Designing a nanobody against YoeB

The binder covers a face of YoeB, an endoribonuclease from Ligilactobacillus, made up of strands, neighbouring loops and the edge of a helix. This surface mixes hydrophobic side chains with polar and charged ones. All structures and binding effects described here are computed, not observed in experiments.

Target sequence: MKLNVTFTTNAWNQMTEVIRTDKRMAKQVIKLIDDTVRNPFSGLGKPEPLKMELQGFWSKRVDKKNRMVYRVTSEAIEIIAIKGHYE

Starting nanobody: QVQLVESGGGLVQAGASLRLSCAASGSTFSFSVYAMGWYRQAPGKQRELVAAIVSPVGVTNYADSVKGRFTISRDRAKNMVYLQMNSLKPEDTAVYYCNFVYIYEAEEKDSWGQGTQVTVSS

Predicted structure:
Amino acid sequence: MKLNVTFTTNAWNQMTEVIRTDKRMAKQVIKLIDDTVRNPFSGLGKPEPLKMELQGFWSKRVDKKNRMVYRVTSEAIEIIAIKGHYE
Amino acid sequence: QVQLVESGGGLVQAGASLRLSCAASGSTFSFSVYAMGWYRQAPGKQRELVAAIVSPVGVTNYADSVKGRFTISRDRAKNMVYLQMNSLKPEDTAVYYCNFVYIYEAEEKDSWGQGTQVTVSS
């Protein structure tokens, strides 16, 4: 299985902010993404499918307050968000 | 807390169209990912998802029974979601509820409107 990693503009902006302001969180997100490429639906971060209105998306826990929300296509892990809140 | 107000329900004949609107208000439209959508509940049945749209990405989901007939859309600037219901059938008769789902502090949260009645007569 060969999966690329893609970021939405929202997720990329969050990632670049986290890289600048919270090195520990940045390291954790990278670790989760690396694990998700190998284990899209299992592994680190207590993966959960999101329900109902958000069906088709999954989450993994970054820390106590944040989830990485993503979906898996035949070509990629698409990262939608890594933090719960803007701004 | 998000507040939701639905409008656009009513009584129509089979084959007609209706457009439901839902306005969301509150202090929290800064969420990184959320969904707005519509559920319906007919008498004696469980509430079921009809259609939803995930923001910001714009992914939509529809119940099989409404695909090709119903279209969900949004106006993000006005915090509105719409359900265009075409080719209505008596089995579409239900109370339709607007719904807002988001993730806050690692938990899925939701808010519900009060519902609007849609009645389709044969």
């Amino acid at each position: 299985m060969k999966l690329n990693v893609t970021f939405t503009t929202n997720a990329w902006n969050q990632m670049t902010e986290v890289i600048r302001t919270d090195k520990r969180m940045a390291k954790q997100v990278i670790k989760l993404i690396d694990d998700t490429v190998r284990n899209p639906f299992s592994g680190l971060g207590k993966p959960e499918p999101l329900k109902m209105e958000l069906q088709g998306f999954w989450s993994k826990r970054v820390d106590k307050k944040n989830r990485m929300v993503y979906r898996v296509t035949s070509e990629a892990i698409e990262i939608i968000a890594i933090k719960g809140h803007y701004e | 807390q998000v507040q939701l107000v639905e409008s656009g329900g009513g009584l129509v004949q089979a084959g007609a169209s209706l457009r439901l609107s839902c306005a969301a208000s509150g202090s929290t439209f800064s969420f990184s990912v959320y969904a707005m959508g519509w559920y319906r509940q007919a008498p004696g049945k469980q509430r079921e998802l009809v259609a939803a749209i995930v923001s910001p990405v714009g992914v939509t989901n529809y119940a099989d029974s409404v695909k090709g007939r119903f279209t969900i859309s949004r106006d993000r600037a006005k915090n509105m979601v719409y359900l265009q219901m075409n080719s209505l059938k008596p089995e579409d008769t239900a109370v339709y509820y607007c719904n807002f789902v988001y993730i806050y502090e690692a938990e899925e949260k939701d808010s519900w409107g009060q519902g609007t009645q849609v009645t389709v007569s044969s």

Residues are numbered sequentially along each chain, without an antibody numbering scheme. Substitutions always belong to the binder, and each candidate is compared with the parent, the best design so far.

At the outset, the binder's CDR1 lies against target Val69, Ile80 and the stretch ending at Tyr86. CDR2 covers target Leu54 and Phe57, while CDR3 reaches Leu50 and Arg67. Binder Tyr39, in the framework, and Asn99 both hydrogen-bond to target Glu53.

Is the candidate with S32H, V33F and D110Q a poorer binder of YoeB than the parent? No, it is predicted to be a better one, and it becomes the parent. Like valine, binder Phe33 contacts target Val69 and Ile80, but its ring also reaches Leu50, Leu54 and Phe57, plausibly filling this hydrophobic patch more fully. Binder His32 trades serine's hydrogen bonds for new ones to target Asn10, Tyr86 and the Ile80 backbone, while Gln110 only grazes target Glu53. No single substitution can be given the credit.

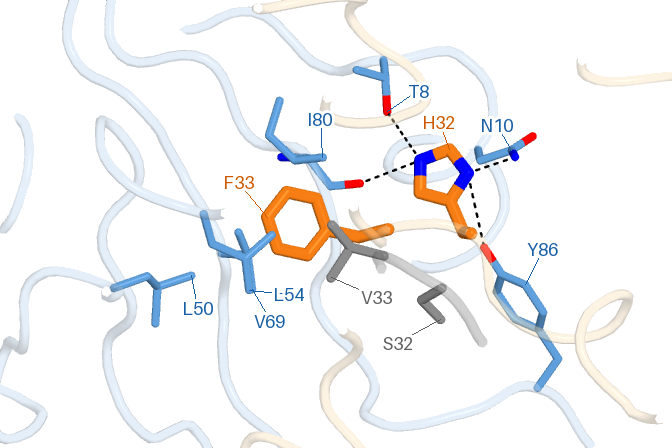
S32H and V33F near target Asn10, Leu50, Leu54, Val69, Ile80 and Tyr86, with old side chains gray, new ones orange and target residues blue. Throughout, dashed lines are the polar contacts of just the one model drawn; a bond that most other predictions lack is treated as absent in the text.

Are F31N, V54G and V59L deleterious to binding? Yes, the prediction is that they are. Binder Asn31 rests against target Tyr86, and Leu59 adds Gly56 to its contact with Phe57. Glycine at 54, however, has no side chain to replace valine's packing against target Leu54 and Phe57, a likely cost.

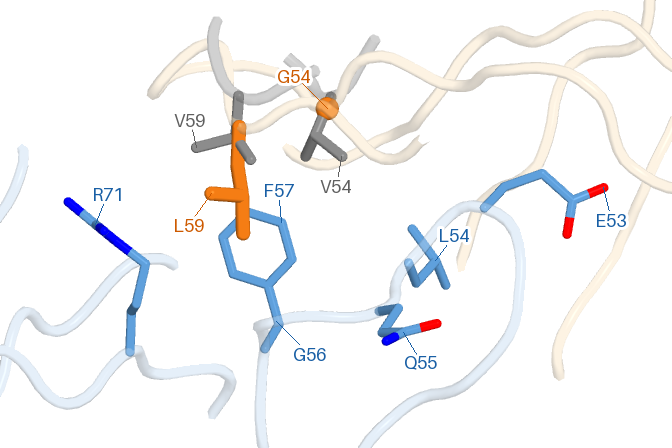
V59L and V54G near target Leu54, Gly56 and Phe57.

Do F33Y, V54E, E105D and E108L reduce how well the binder holds onto the target? Yes, the predicted hold is greatly reduced. No reliable complex emerges, so the new contacts are unknown. In the parent, binder Phe33 and Val54 both meet hydrophobic residues, where a hydroxyl or a carboxylate could be costly to bury. The two replaced CDR3 glutamates make only marginal contact.

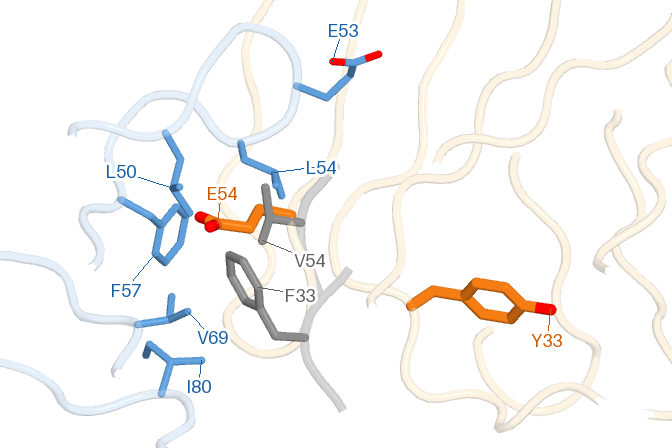
F33Y and V54E, overlaid on the parent's pose, near target Leu50, Leu54, Phe57, Val69 and Ile80.

Do S30T, H32E, F33D and V101F strengthen or weaken the complex? They weaken it in the model, and the binder shifts position. Binder Glu32 and Asp33 merely brush target Asn10, giving up histidine's hydrogen bonds and phenylalanine's packing. Binder Thr30 makes no lasting contact, and Phe101 keeps valine's partners, target Glu53 and Leu54. A small, charged residue at 33 seems ill suited to the hydrophobic patch.

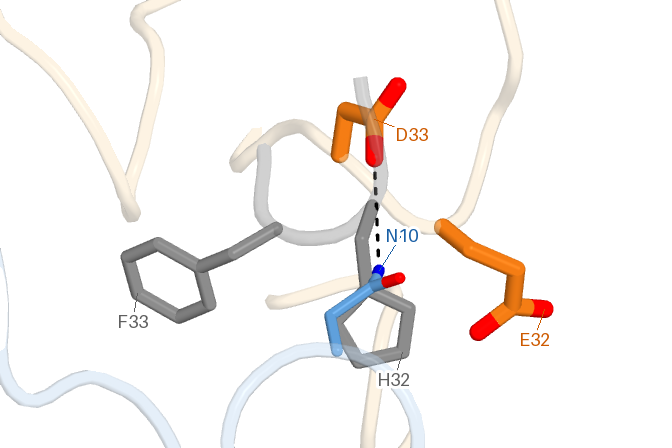
H32E and F33D near target Asn10, with the parent overlaid on the new pose.

Are A52L, V54A, P56R and V59D favourable or unfavourable for binding? Strongly unfavourable, as computed, with no dependable binding geometry. In the parent, these CDR2 positions sit against target Glu53, Leu54, Phe57 and Ile80. Putting charges beside the last two residues while reshaping the neighbouring side chains may spoil a largely nonpolar fit.

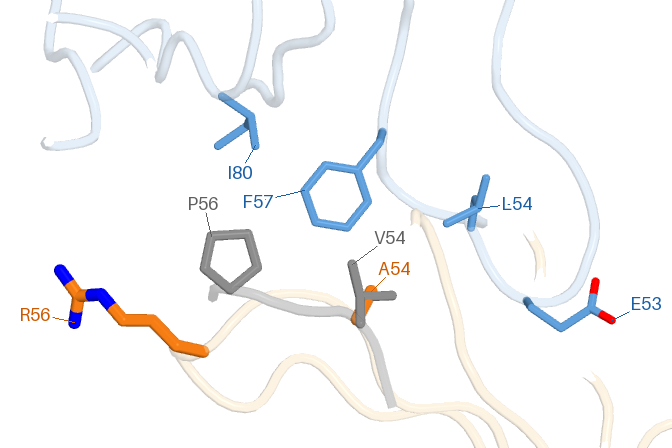
P56R and V54A, overlaid on the parent's pose, near target Leu54, Phe57 and Ile80.

Is the candidate with V54A, N99Q and A106D a poorer binder than the parent? Yes, a far poorer one by prediction. Binder Asp106 gains salt bridges to target Arg61 and Arg67, but alanine's backbone hydrogen bonds to Lys65 and Arg67 disappear. Binder Ala54 keeps target Phe57 and loses Leu54, while Gln99 preserves the bond to target Glu53. Binder His32 also loses hydrogen bonds, so the new charge pairs come with several possible costs.

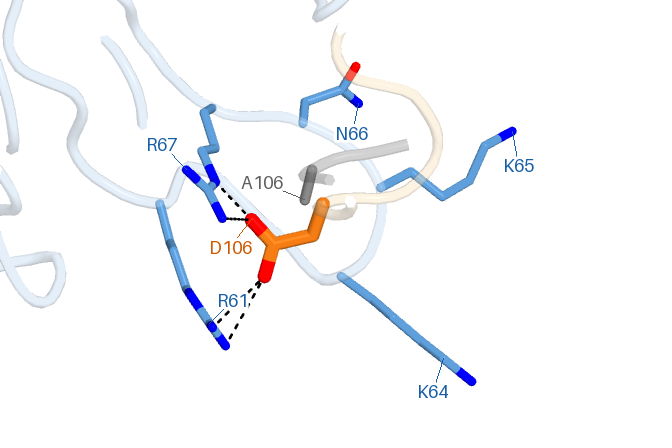
A106D near target Arg61, Lys65 and Arg67.

Are H32R and Y104A deleterious to binding? Yes, they are expected to be. Binder Arg32 retains only packing against target Asn10 and none of histidine's hydrogen bonds. Binder Ala104 scarcely reaches target His85, which tyrosine lay against. A new backbone hydrogen bond from binder Ile103 to His85 apparently does not compensate.

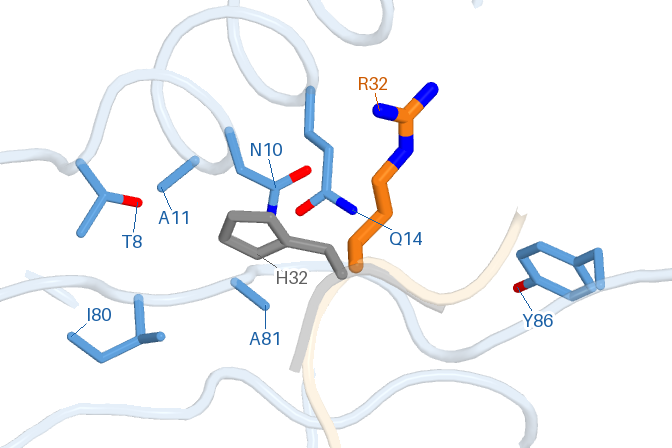
H32R near target Asn10, Ile80, Ala81 and Tyr86.

Do F33W and A35S loosen the binder's hold on YoeB? Yes, the modelled hold is much looser, and no trustworthy placement is found. Tryptophan may be too bulky for the space that binder Phe33 occupies. Serine also adds polarity where binder Ala35 meets target Glu53 and Leu54, so either substitution could be responsible.

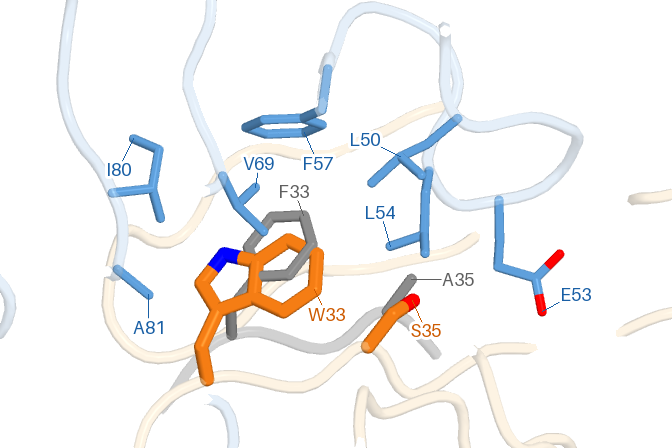
F33W and A35S near target Glu53, Leu54, Phe57, Val69 and Ile80.

Do F33G, N99Q, E105Y and A106Y strengthen or weaken the complex? They are predicted to weaken it greatly, leaving the binding arrangement uncertain. Glycine removes the ring of binder Phe33 from the hydrophobic patch. Tyrosine at 106 may also crowd the place where the binder's backbone bonds to target Lys65 and Arg67. The roles of binder Gln99 and Tyr105 cannot be separated from these changes.

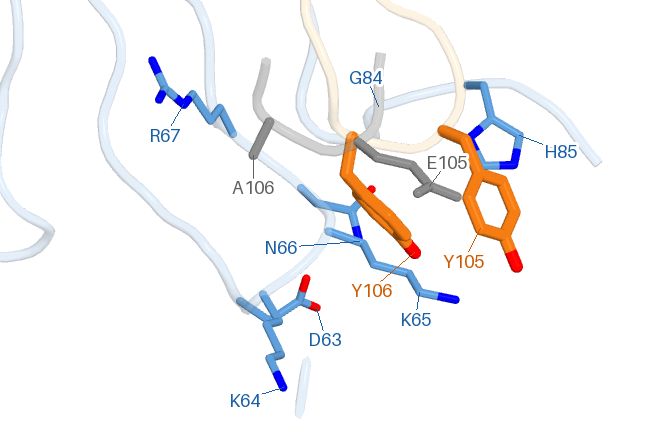
A106Y and E105Y, overlaid on the parent's pose, near target Lys64, Lys65 and Arg67.

Are H32G, Y104D, E105D and Q110D favourable or unfavourable? The computed effect is strongly unfavourable, and the binder cannot be placed reliably. Glycine removes the side chain through which binder His32 engages target Asn10 and Tyr86. Of the three positions that become aspartate, only 104 has a firm contact in the parent, with target His85. Which change matters most is unresolved.

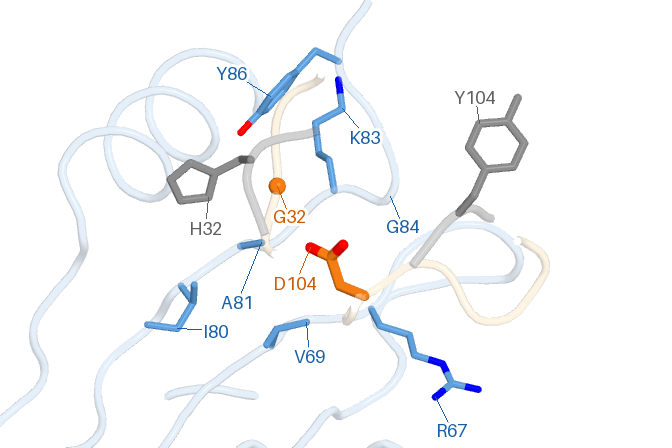
H32G and Y104D, overlaid on the parent's pose, near target Arg67, Ile80, Gly84 and Tyr86.

Is the candidate with H32L, A35Y, Y104R and E105S a poorer binder than the parent? Yes, it is predicted to be much poorer, with no credible complex to inspect. Leucine's side chain cannot hydrogen-bond as binder His32 does, and tyrosine may not fit where binder Ala35 meets target Glu53 and Leu54. The other two substitutions make CDR3 more positive near target Lys64 and Lys65, another possible cost.

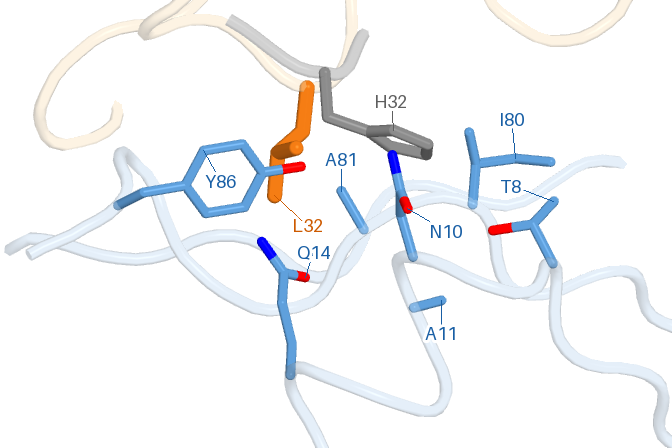
H32L, overlaid on the parent's pose, near target Asn10, Gln14, Ile80 and Tyr86.

Are V54D, P56I and V101I deleterious to binding? Yes, according to the prediction. Binder Ile56 extends proline's contact with target Ile80 to Thr8 and Asn10. However, binder Asp54 and Ile101 both lose target Leu54, and Phe33 loses target Leu50. Thinner hydrophobic packing and a carboxylate against target Phe57 may outweigh the gain.

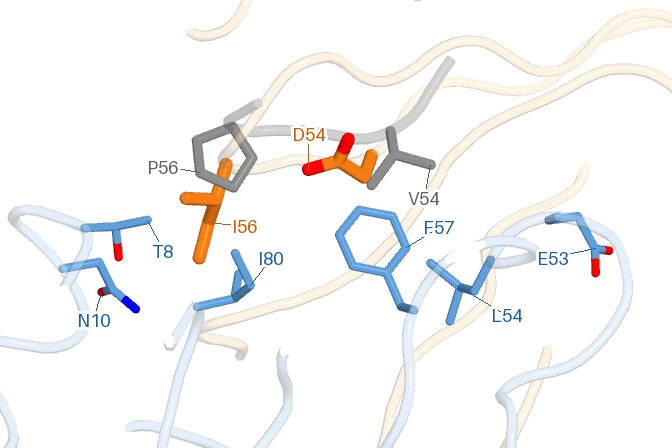
V54D and P56I near target Thr8, Asn10, Leu54, Phe57 and Ile80.

Do S30I, H32T, E105Y and E108Q reduce the binder's hold? No, the predicted hold is about the same, and the parent is kept. Binder Thr32 swaps histidine's hydrogen bonds for bonds to target Gln14 and the backbone of Lys83 and Gly84. Binder Ile30 and Gln108 bond to the target backbone at Tyr86 and Lys51 respectively, and Tyr105 leans on target Lys65. Meanwhile binder Asn99 lets go of target Glu53, so gains and losses may cancel.

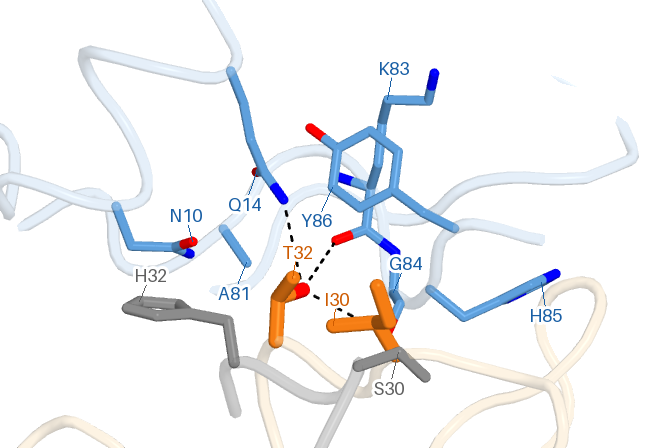
H32T and S30I near target Asn10, Gln14, Lys83, Gly84 and Tyr86.

Do V54T and Y104D strengthen or weaken the complex? They strengthen it in the model, and both are carried into the new parent. Threonine is branched like valine, and binder Thr54 keeps the packing against target Leu54 and Phe57. Binder Asp104 replaces tyrosine's packing on target His85 with a hydrogen bond, a plausible gain. Y104D also appears in an earlier candidate predicted to bind far worse, so its company matters.

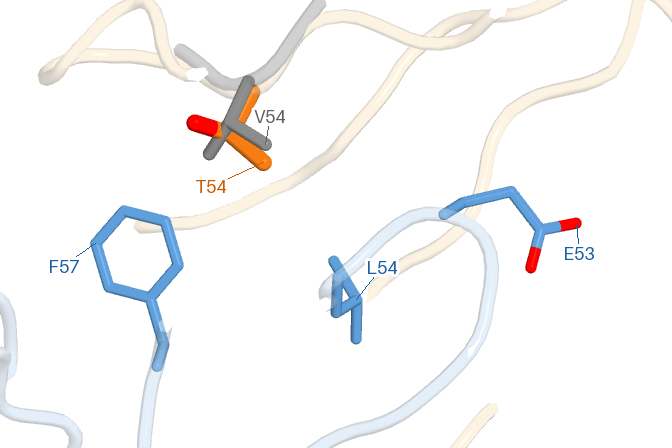
V54T near target Glu53, Leu54 and Phe57.

Are F31Y, H32Y, I103F and A106G favourable or unfavourable? Favourable, as predicted, and this candidate becomes the parent. Binder Tyr31 stays against target His85. Binder Tyr32 gives up histidine's hydrogen bond to target Gln14, but keeps its packing on Gln14, His85 and Tyr86 and adds a backbone bond to Gly84. Binder Phe103 reaches target Arg67 as well as Leu50 and Leu54. Binder Gly106 retains the backbone bonds to target Lys65 and Arg67 and adds one to Arg61, perhaps because glycine lets the loop settle closer.

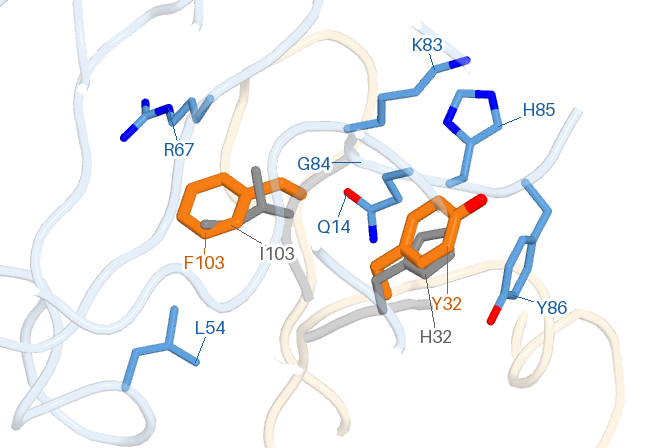
H32Y and I103F near target Gln14, Leu54, Arg67, Gly84, His85 and Tyr86.

Is the candidate with F29H and V101H a poorer binder than the parent? Yes, it is expected to be far poorer. Binder His29 loses phenylalanine's faint contact with target Tyr86, and Tyr32 loses its backbone bond to target Gly84. Yet binder His101 keeps valine's packing and adds a hydrogen bond to target Glu53. These contacts do not explain so large a drop.

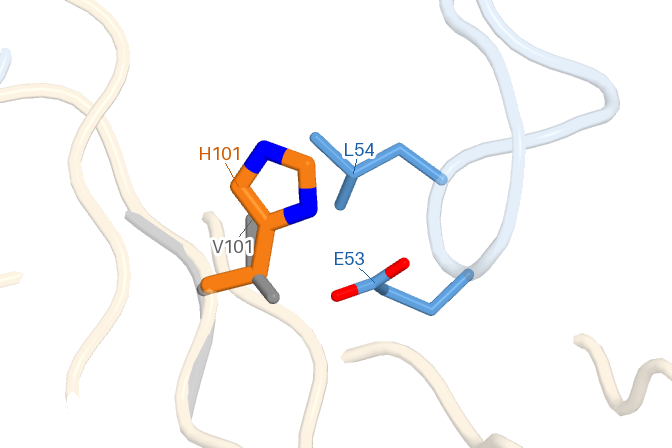
V101H near target Glu53 and Leu54.

The best design overall carries F31Y, S32Y, V33F, V54T, I103F, Y104D, A106G and D110Q relative to the start. It is predicted to bind far better than the starting nanobody, with a confidently modelled interface.

Final nanobody: QVQLVESGGGLVQAGASLRLSCAASGSTFSYYFYAMGWYRQAPGKQRELVAAITSPVGVTNYADSVKGRFTISRDRAKNMVYLQMNSLKPEDTAVYYCNFVYFDEGEEKQSWGQGTQVTVSS

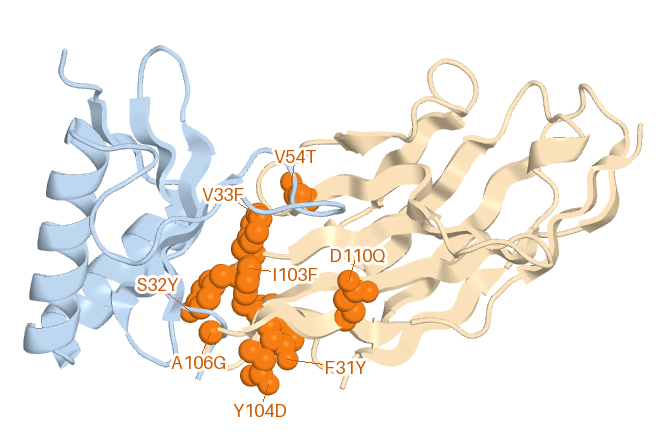
The whole final complex, with the target pale blue, the binder pale orange and side chains that differ from the start as orange spheres.

The predictions favour a binder that covers the hydrophobic patch of target Leu50, Leu54, Phe57, Val69 and Ile80. Phenylalanine at binder position 33 spans it, supported by phenylalanine at 103 and a compact, branched valine or threonine at 54. Beside the patch, binder Tyr39 and Asn99 hydrogen-bond to target Glu53, with small residues at 35 and 52 and valine at 101 packed around it.

At one edge, the predictions favour tyrosine or histidine at binder position 32, against the end of the target chain, and threonine appears tolerable. At the other, they favour glycine or alanine at 106, whose backbone bonds to target Lys65 and Arg67. In the final model, binder Glu107 also forms a salt bridge with target Arg61.

The predictions argue against replacing binder Phe33, shrinking or charging position 54, putting a charge at 32, and enlarging 35 or 106. Because substitutions come in groups, these preferences remain inferences, but an added salt bridge or hydrogen bond does not by itself ensure better predicted binding.